# Mutating a minibinder against response regulator rcp1

The target was response regulator rcp1 from Pirellulaceae, possibly just one domain of it.

Target sequence: MKISNAVVLLVEDNADDAYLTSVGFKRSDHDVTLHHVSNGEQCMEFLRKKGRFVDAPTPDIVLLDLNMPVMDGREVLAEISQDERLRRIRLLVLTTSDSPQDLAIAYEHGCASYIVKPFDLHDLQHTVDQICDYWFDITSLPTKA

Starting binder: SIDAMLDELAPMAVEIVMNPQSPEIEQQVEDFVSRLLDLIEAVGGDISEEDREELLRLLEALIEAPPGELDKKAYKVLRFVLRYRRKYRERAAQ

Predicted complex (target, then binder):
Amino acid sequence: MKISNAVVLLVEDNADDAYLTSVGFKRSDHDVTLHHVSNGEQCMEFLRKKGRFVDAPTPDIVLLDLNMPVMDGREVLAEISQDERLRRIRLLVLTTSDSPQDLAIAYEHGCASYIVKPFDLHDLQHTVDQICDYWFDITSLPTKA
Amino acid sequence: SIDAMLDELAPMAVEIVMNPQSPEIEQQVEDFVSRLLDLIEAVGGDISEEDREELLRLLEALIEAPPGELDKKAYKVLRFVLRYRRKYRERAAQ
Repeated sequence: MKISNAVVLLVEDNADDAYLTSVGFKRSDHDVTLHHVSNGEQCMEFLRKKGRFVDAPTPDIVLLDLNMPVMDGREVLAEISQDERLRRIRLLVLTTSDSPQDLAIAYEHGCASYIVKPFDLHDLQHTVDQICDYWFDITSLPTKA
Repeated sequence: SIDAMLDELAPMAVEIVMNPQSPEIEQQVEDFVSRLLDLIEAVGGDISEEDREELLRLLEALIEAPPGELDKKAYKVLRFVLRYRRKYRERAAQ
């Protein structure tokens, strides 16, 4: 079932990378509402609808960087995997790390995919387009609570 | 404002990077360079000498870009604009 008005949460501490990723979604053919948080603690507050995020929507997918201050993406993965309400969210790792250890840990905690960030803007655009095509056009996603 | 100028510059740079073969590319590059020179004047002494020298070097490389390298040169300018905007916002928050 094709999703209109998809909701994406981007978890990325580097503001330059966050901007470039947001450009990718704006230039895609998909109607996406993109939210951005800068660390794992904010990510968990967003998903749990706490504090300034009390009115936050439930994301259709989460794009998660691993290397972040305060609470890194590996900690987010572990915490989400243990939360019965949150573990159903499609969590896609989007990170500079090509470490086999990080790859193994991410899938052990149930990420839906692991994507190494491209540095070229054209490749980043292509990556965003493929994510949108697959998750919002091709796959069927559960009804959000 | 300086923040607004930086917000206008980023999408201009993206357009050049993503569409370097546009029929309008020469005008787009000219407009972008003009807006960056306006930024330099507006910031005056608030820009460090290191950042000013880097921006001028990047602009020269963009203007002189050979065919097929325009997107690479514009991308380096885009990265500068994003980094300067981040630094500008950090200073404003202090």

All structures and binding outcomes described here were computed predictions, not measurements.

## 1. A10P, M18R and R83Y

The binder's Ala10 rested on target Tyr19, and its Met18 lay among target Arg27, Leu121, His122 and Gln125. Binder Arg83 only grazed target Asp16. The calculation strongly disfavored the triple mutant relative to the starting design and could not place it reliably. Proline may have distorted helix 1, or arginine may have been repelled by target Arg27, but neither was tested alone.

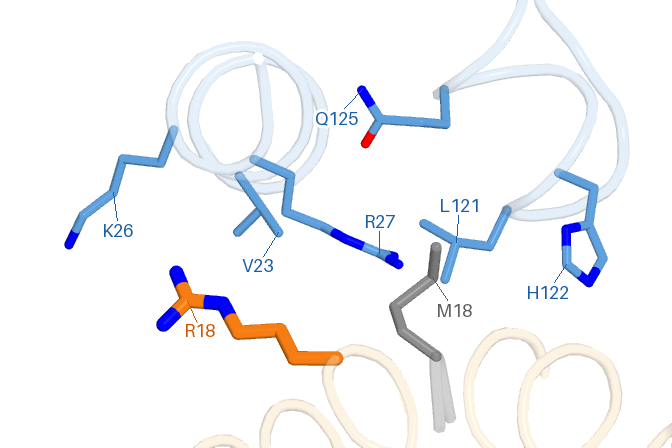
M18R near target Arg27, Leu121, His122 and Gln125, with the old side chain gray, the new one orange and target residues blue. Dashes in these pictures mark polar contacts in a single prediction; the description keeps to bonds found in a majority of the models.

## 2. Q28N

Gln28, on binder helix 2, had no lasting contact with the target. Shortening it was expected to reduce affinity, and the mutation was dropped. Asparagine made no steady contact either. Elsewhere, binder Tyr75 lost its hydrogen bond to the backbone of target Phe119, but the contacts did not establish a cause for the decline.

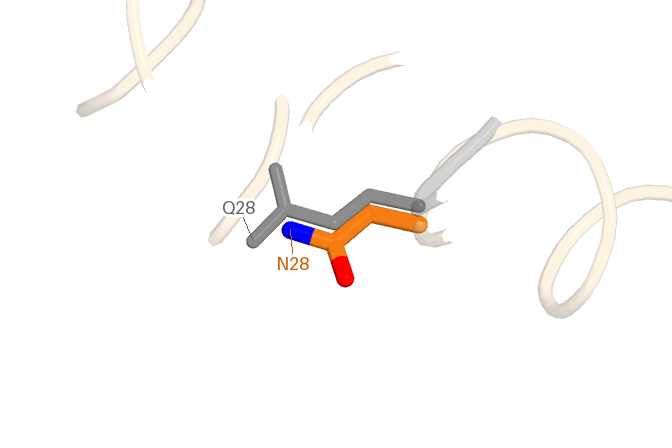
Q28N, with no target residue near enough to draw.

## 3. L78G

Leu78, on binder helix 4, brushed target Leu20 and Leu121. Glycine here was predicted to be highly deleterious, leaving no well-defined binding mode. Since leucine touched the target so lightly, its role may have been structural: glycine removes side-chain packing and tends to destabilize helices.

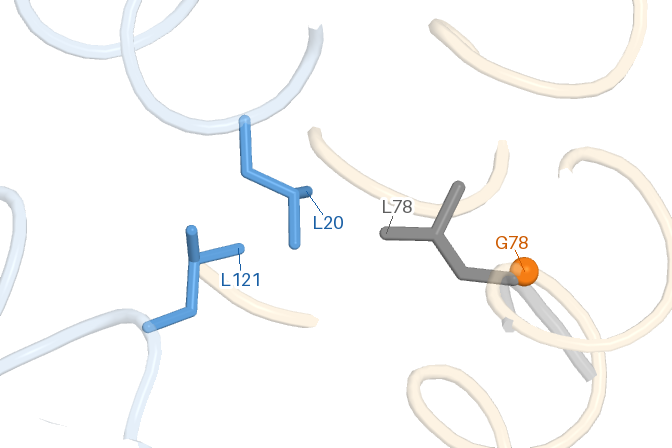
L78G laid onto the earlier design's pose, beside target Leu20 and Leu121.

## 4. R86M

Arg86, farther along binder helix 4, formed a salt bridge with target Asp16. The change to methionine was expected to reduce affinity sharply, and the complex became uncertain. Methionine is long and flexible but uncharged, which suggested that this site needed the charge pairing.

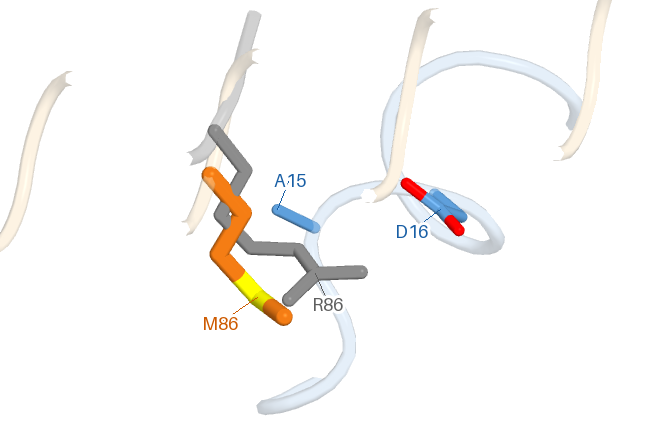
R86M beside target Ala15 and Asp16.

## 5. A10E, M18L and Y75W

Binder Ala10 met target Tyr19, while binder Met18 spanned the patch around target Leu121. The binder's Tyr75 also leaned on that leucine and hydrogen-bonded to the backbone of target Phe119. The calculation heavily disfavored this set and gave no dependable placement. Glutamate or tryptophan may have been too bulky, though their effects could not be separated.

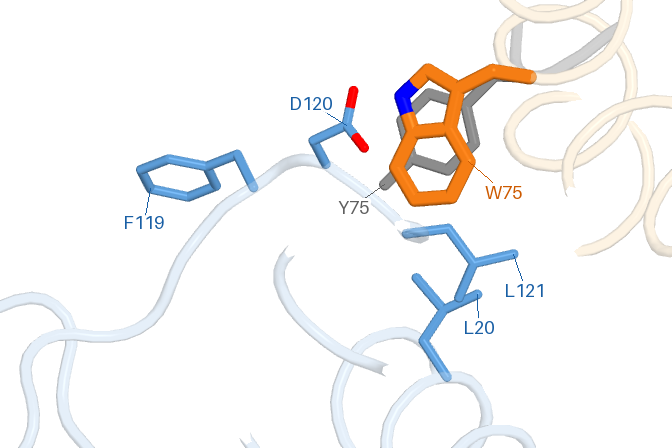
Y75W among target Leu20, Phe119, Asp120 and Leu121.

## 6. E15W, L82Y and R85K

Glu15, on binder helix 1, formed a salt bridge with target Arg27. On binder helix 4, Leu82 nestled against target Asp16, Tyr19 and Leu20, and Arg85 skimmed the same tyrosine. Together the mutations were predicted to be severely deleterious. No trustworthy complex emerged, perhaps because a charge pair was removed or the larger ring crowded the leucine's site.

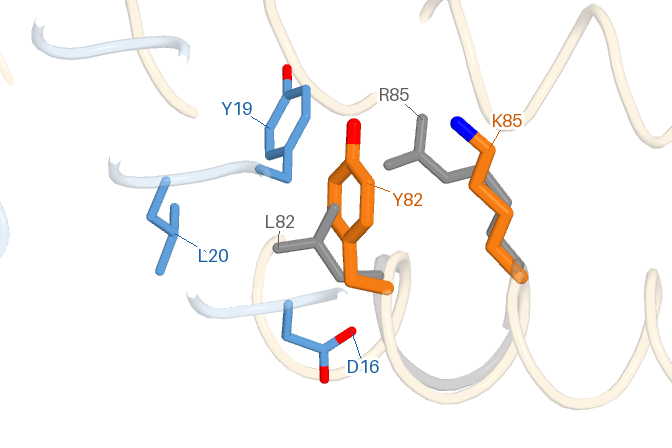
L82Y and R85K overlaid on the earlier pose, with target Asp16, Tyr19 and Leu20.

## 7. R79Y, L82A and R86Q

All three sites lay on binder helix 4, where Arg79 lightly touched target Leu20, Leu82 covered target Asp16, Tyr19 and Leu20, and Arg86 paired with that aspartate. The variant was expected to reduce affinity greatly, and its position on the target was unresolved. Losing the charge of Arg86 might have sufficed, as trial 4 suggested, and alanine also offered less nonpolar surface than leucine.

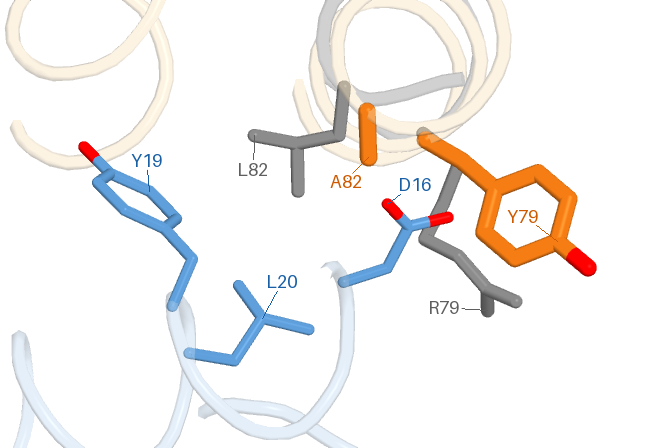
R79Y and L82A superimposed on the earlier pose, near target Asp16, Tyr19 and Leu20.

## 8. Y75F, L82F and R85Y

Binder Tyr75 contacted target Phe119 and Leu121, while binder Leu82 and, more faintly, Arg85 met target Tyr19. This combination was strongly disfavored by the calculation, with no reliable arrangement to inspect. New rings at binder positions 82 and 85, about a helical turn apart, may have overfilled the space beside the target's tyrosine.

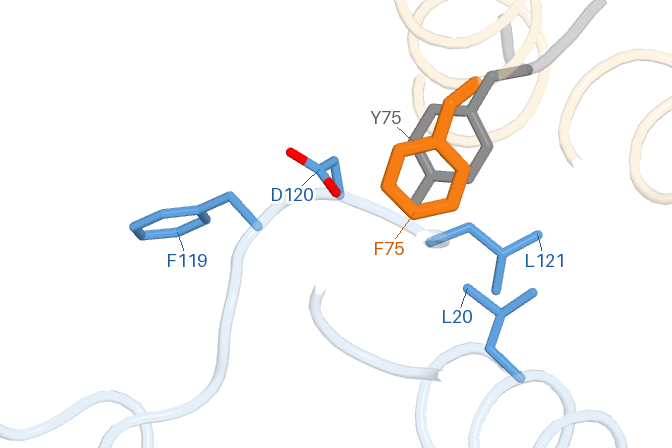
Y75F with target Leu20, Phe119, Asp120 and Leu121.

## 9. Y75F

Made alone, this mutation removed the hydroxyl through which binder Tyr75 bonded to the backbone of target Phe119. It was predicted to be roughly neutral, so the starting design remained the running best. Phenylalanine lay against target Leu20 and Leu121. The ring apparently served without the hydrogen bond, which pointed to the other two mutations, or the combination, as the trouble in trial 8.

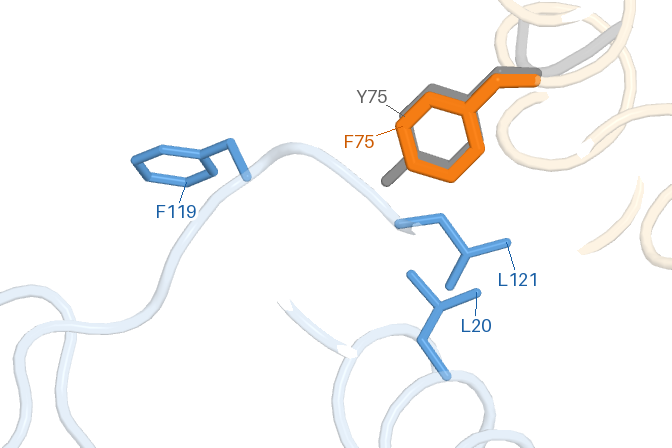
Y75F next to target Leu20, Phe119 and Leu121.

## 10. E60Q

Glu60, on binder helix 3, made no steady contact with the target. Replacing its acid with an amide was favored by the calculation, and this variant became the running best. Glutamine also stayed off the interface, so the contacts did not explain the gain. The hydrogen bond from binder Tyr75 to target Phe119 disappeared here too, making its loss an unconvincing explanation for trial 2.

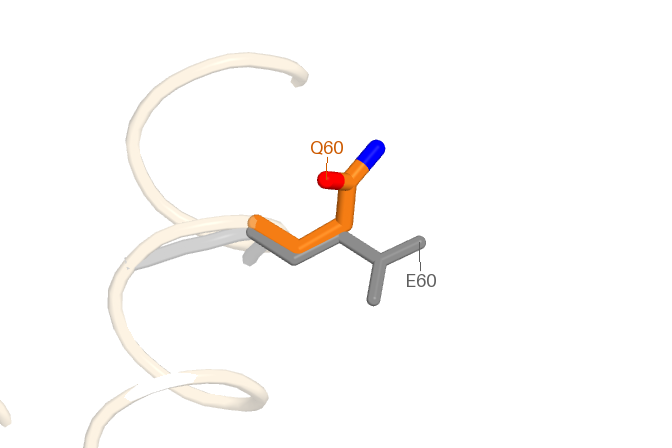
E60Q, with no target residue within drawing range.

## 11. M18Q, R83Y and R86G

In the running best, now carrying E60Q, binder Met18 touched target Arg27, Leu121, His122 and Gln125. Binder Arg83 grazed target Asp16, the salt-bridge partner of binder Arg86. The three mutations were predicted to be highly deleterious, and the binder could not be positioned with confidence. Removing the salt bridge was again a plausible cause, possibly compounded by a polar amide in place of methionine.

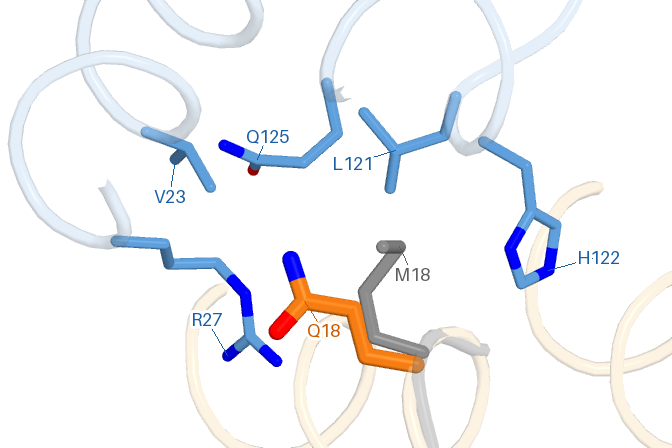
M18Q laid over the earlier pose, among target Val23, Arg27, Leu121, His122 and Gln125.

## 12. P11V, E15Q and R79L

Binder Pro11 brushed target Tyr19, binder Glu15 paired with target Arg27, and binder Arg79 now rested on target Leu20. This set was expected to reduce affinity substantially and yielded no clear binding mode. As in trial 6, the charge of Glu15 was gone, hinting that its salt bridge mattered, although neither trial isolated it.

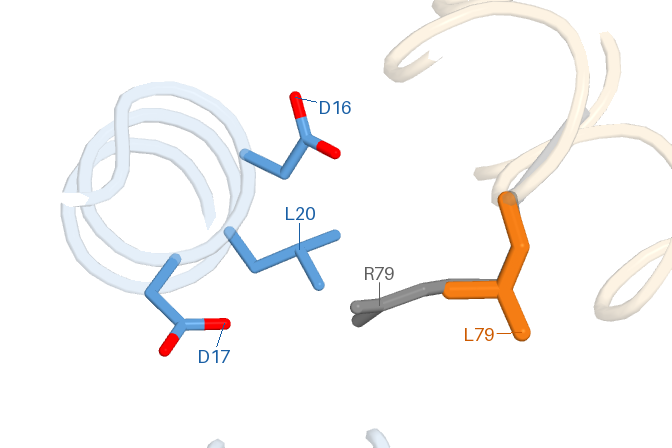
R79L placed on the earlier pose, near target Asp16, Asp17 and Leu20.

## 13. A10I

The methyl group of Ala10, on binder helix 1, sat against target Tyr19. The calculation strongly disfavored isoleucine here. The new side chain still touched that tyrosine, so no lost partner accounted for the result. A small residue probably let the helix approach closely, whereas a bulky, branched one fitted poorly. Proline and glutamate here had also appeared only in disfavored variants.

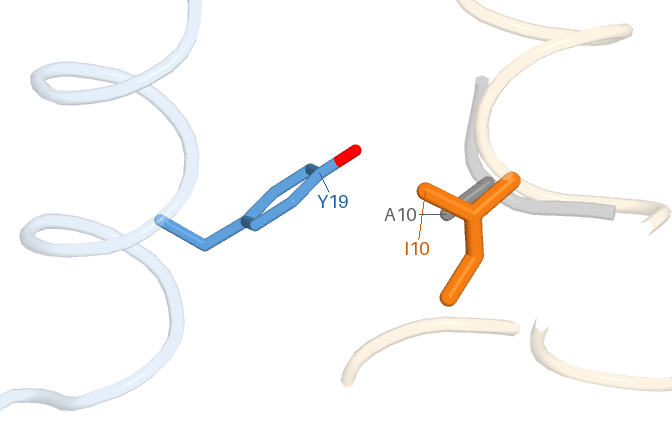
A10I beside target Tyr19.

## 14. N19H, Y75L and R79K

Asn19, in a binder loop, just reached target Arg27, while binder Tyr75 and Arg79 lay against target Leu121 and Leu20, respectively. The mutations were predicted to be very deleterious, and the docking was uncertain. Leucine and lysine may have covered the target's two leucines less well than an aromatic ring and arginine, but the histidine could also have contributed.

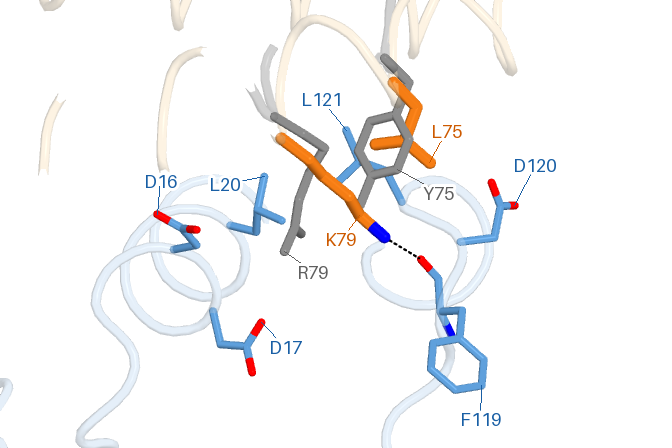
Y75L and R79K with target Asp16, Asp17, Leu20, Phe119 and Leu121.

## 15. M18L, N19Q and R86F

Binder Met18 occupied the patch between target Arg27 and Leu121, with binder Asn19 at its edge, and binder Arg86 paired with target Asp16. The variant was expected to reduce affinity markedly. Leucine kept all of methionine's partners and glutamine still grazed target Arg27, but phenylalanine lost the salt bridge and only skimmed target Ala15. That made R86F the likeliest cause, in agreement with trial 4.

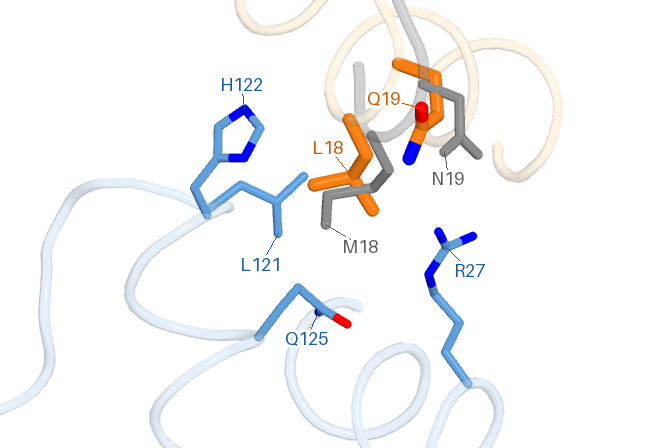
M18L and N19Q near target Arg27, Leu121, His122 and Gln125.

## 16. V17I, Y75A and R85E

Binder Val17 and Tyr75 both pressed on target Leu121, and the valine's backbone hydrogen-bonded to target His122. Binder Arg85 lightly met target Tyr19. The calculation heavily disfavored these mutations and settled on no reliable complex. Removing the ring may have uncovered the target's leucine, and the new glutamate may have been unwelcome near target Asp16.

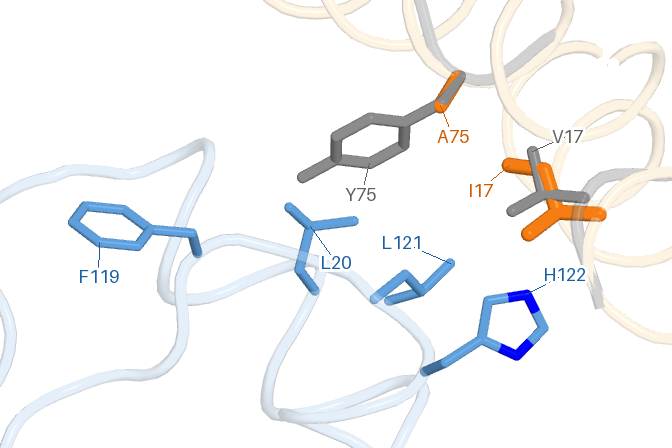
Y75A and V17I overlaid on the earlier pose, with target Leu20, Phe119, Leu121 and His122.

## 17. P11E, E69L and K87E

Pro11, on binder helix 1, had marginal contact with target Tyr19. Neither Glu69, in a binder loop, nor Lys87, on binder helix 4, steadily touched the target. The set was predicted to be beneficial and became the running best. Glu11 still only brushed the tyrosine, and the other two sites stayed off the interface. Replacing proline may have steadied helix 1, but no mutation could be credited individually.

In this complex, binder Arg79 formed a salt bridge with target Asp17, and binder Arg85 rested on target Tyr19. Binder Tyr75 touched target Leu20 and Leu121 and regained its hydrogen bond to target Phe119.

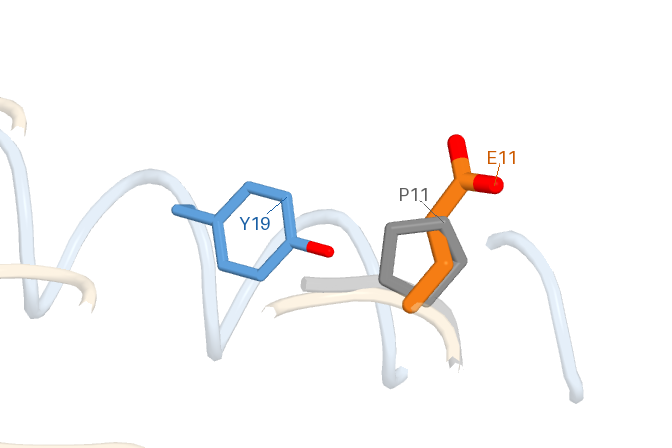
P11E beside target Tyr19.

## The resulting design and what the target favored

The best design overall carried P11E, E60Q, E69L and K87E, and the calculation favored it over the start by a wide margin.

Final binder: SIDAMLDELAEMAVEIVMNPQSPEIEQQVEDFVSRLLDLIEAVGGDISEEDREELLRLLQALIEAPPGLLDKKAYKVLRFVLRYRREYRERAAQ

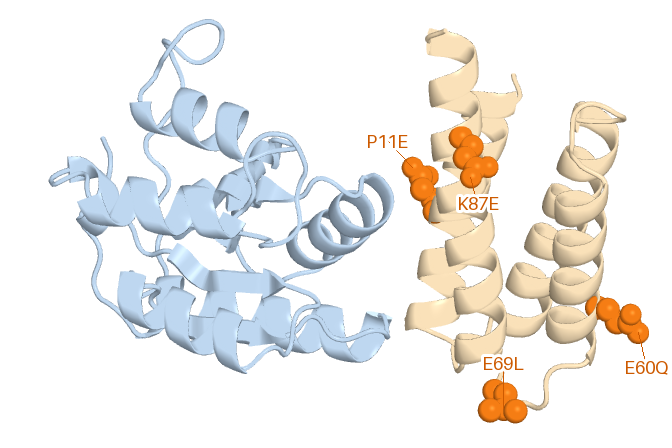
The whole final complex, with the target pale blue, the binder pale orange and side chains that differ from the start as orange spheres.

The predictions favored an interface carried by binder helices 1 and 4. Helix 1 supplied a small Ala10 against target Tyr19, nonpolar Val14 and Val17 against target Val23 and Leu121, and acidic Glu15 opposite target Arg27. Its flexible, nonpolar Met18 reached across target Arg27, Leu121, His122 and Gln125.

Helix 4 supplied an aromatic ring at position 75, either tyrosine or phenylalanine, over target Leu20 and Leu121, and a medium-sized aliphatic Leu82 against target Tyr19 and Leu20. Its Arg79, Arg85 and Arg86 met target Asp17, Tyr19 and Asp16, respectively.

Single mutations argued most clearly against adding bulk at binder position 10, replacing Leu78 with glycine and removing the charge of Arg86. The case for keeping Glu15, Val17, Met18, Arg79, Leu82 and Arg85 rested on contacts and combined mutations, and Val14 was never varied. Overall, the predictions favored preserving these side chains and making changes at the rim of the interface or beyond it.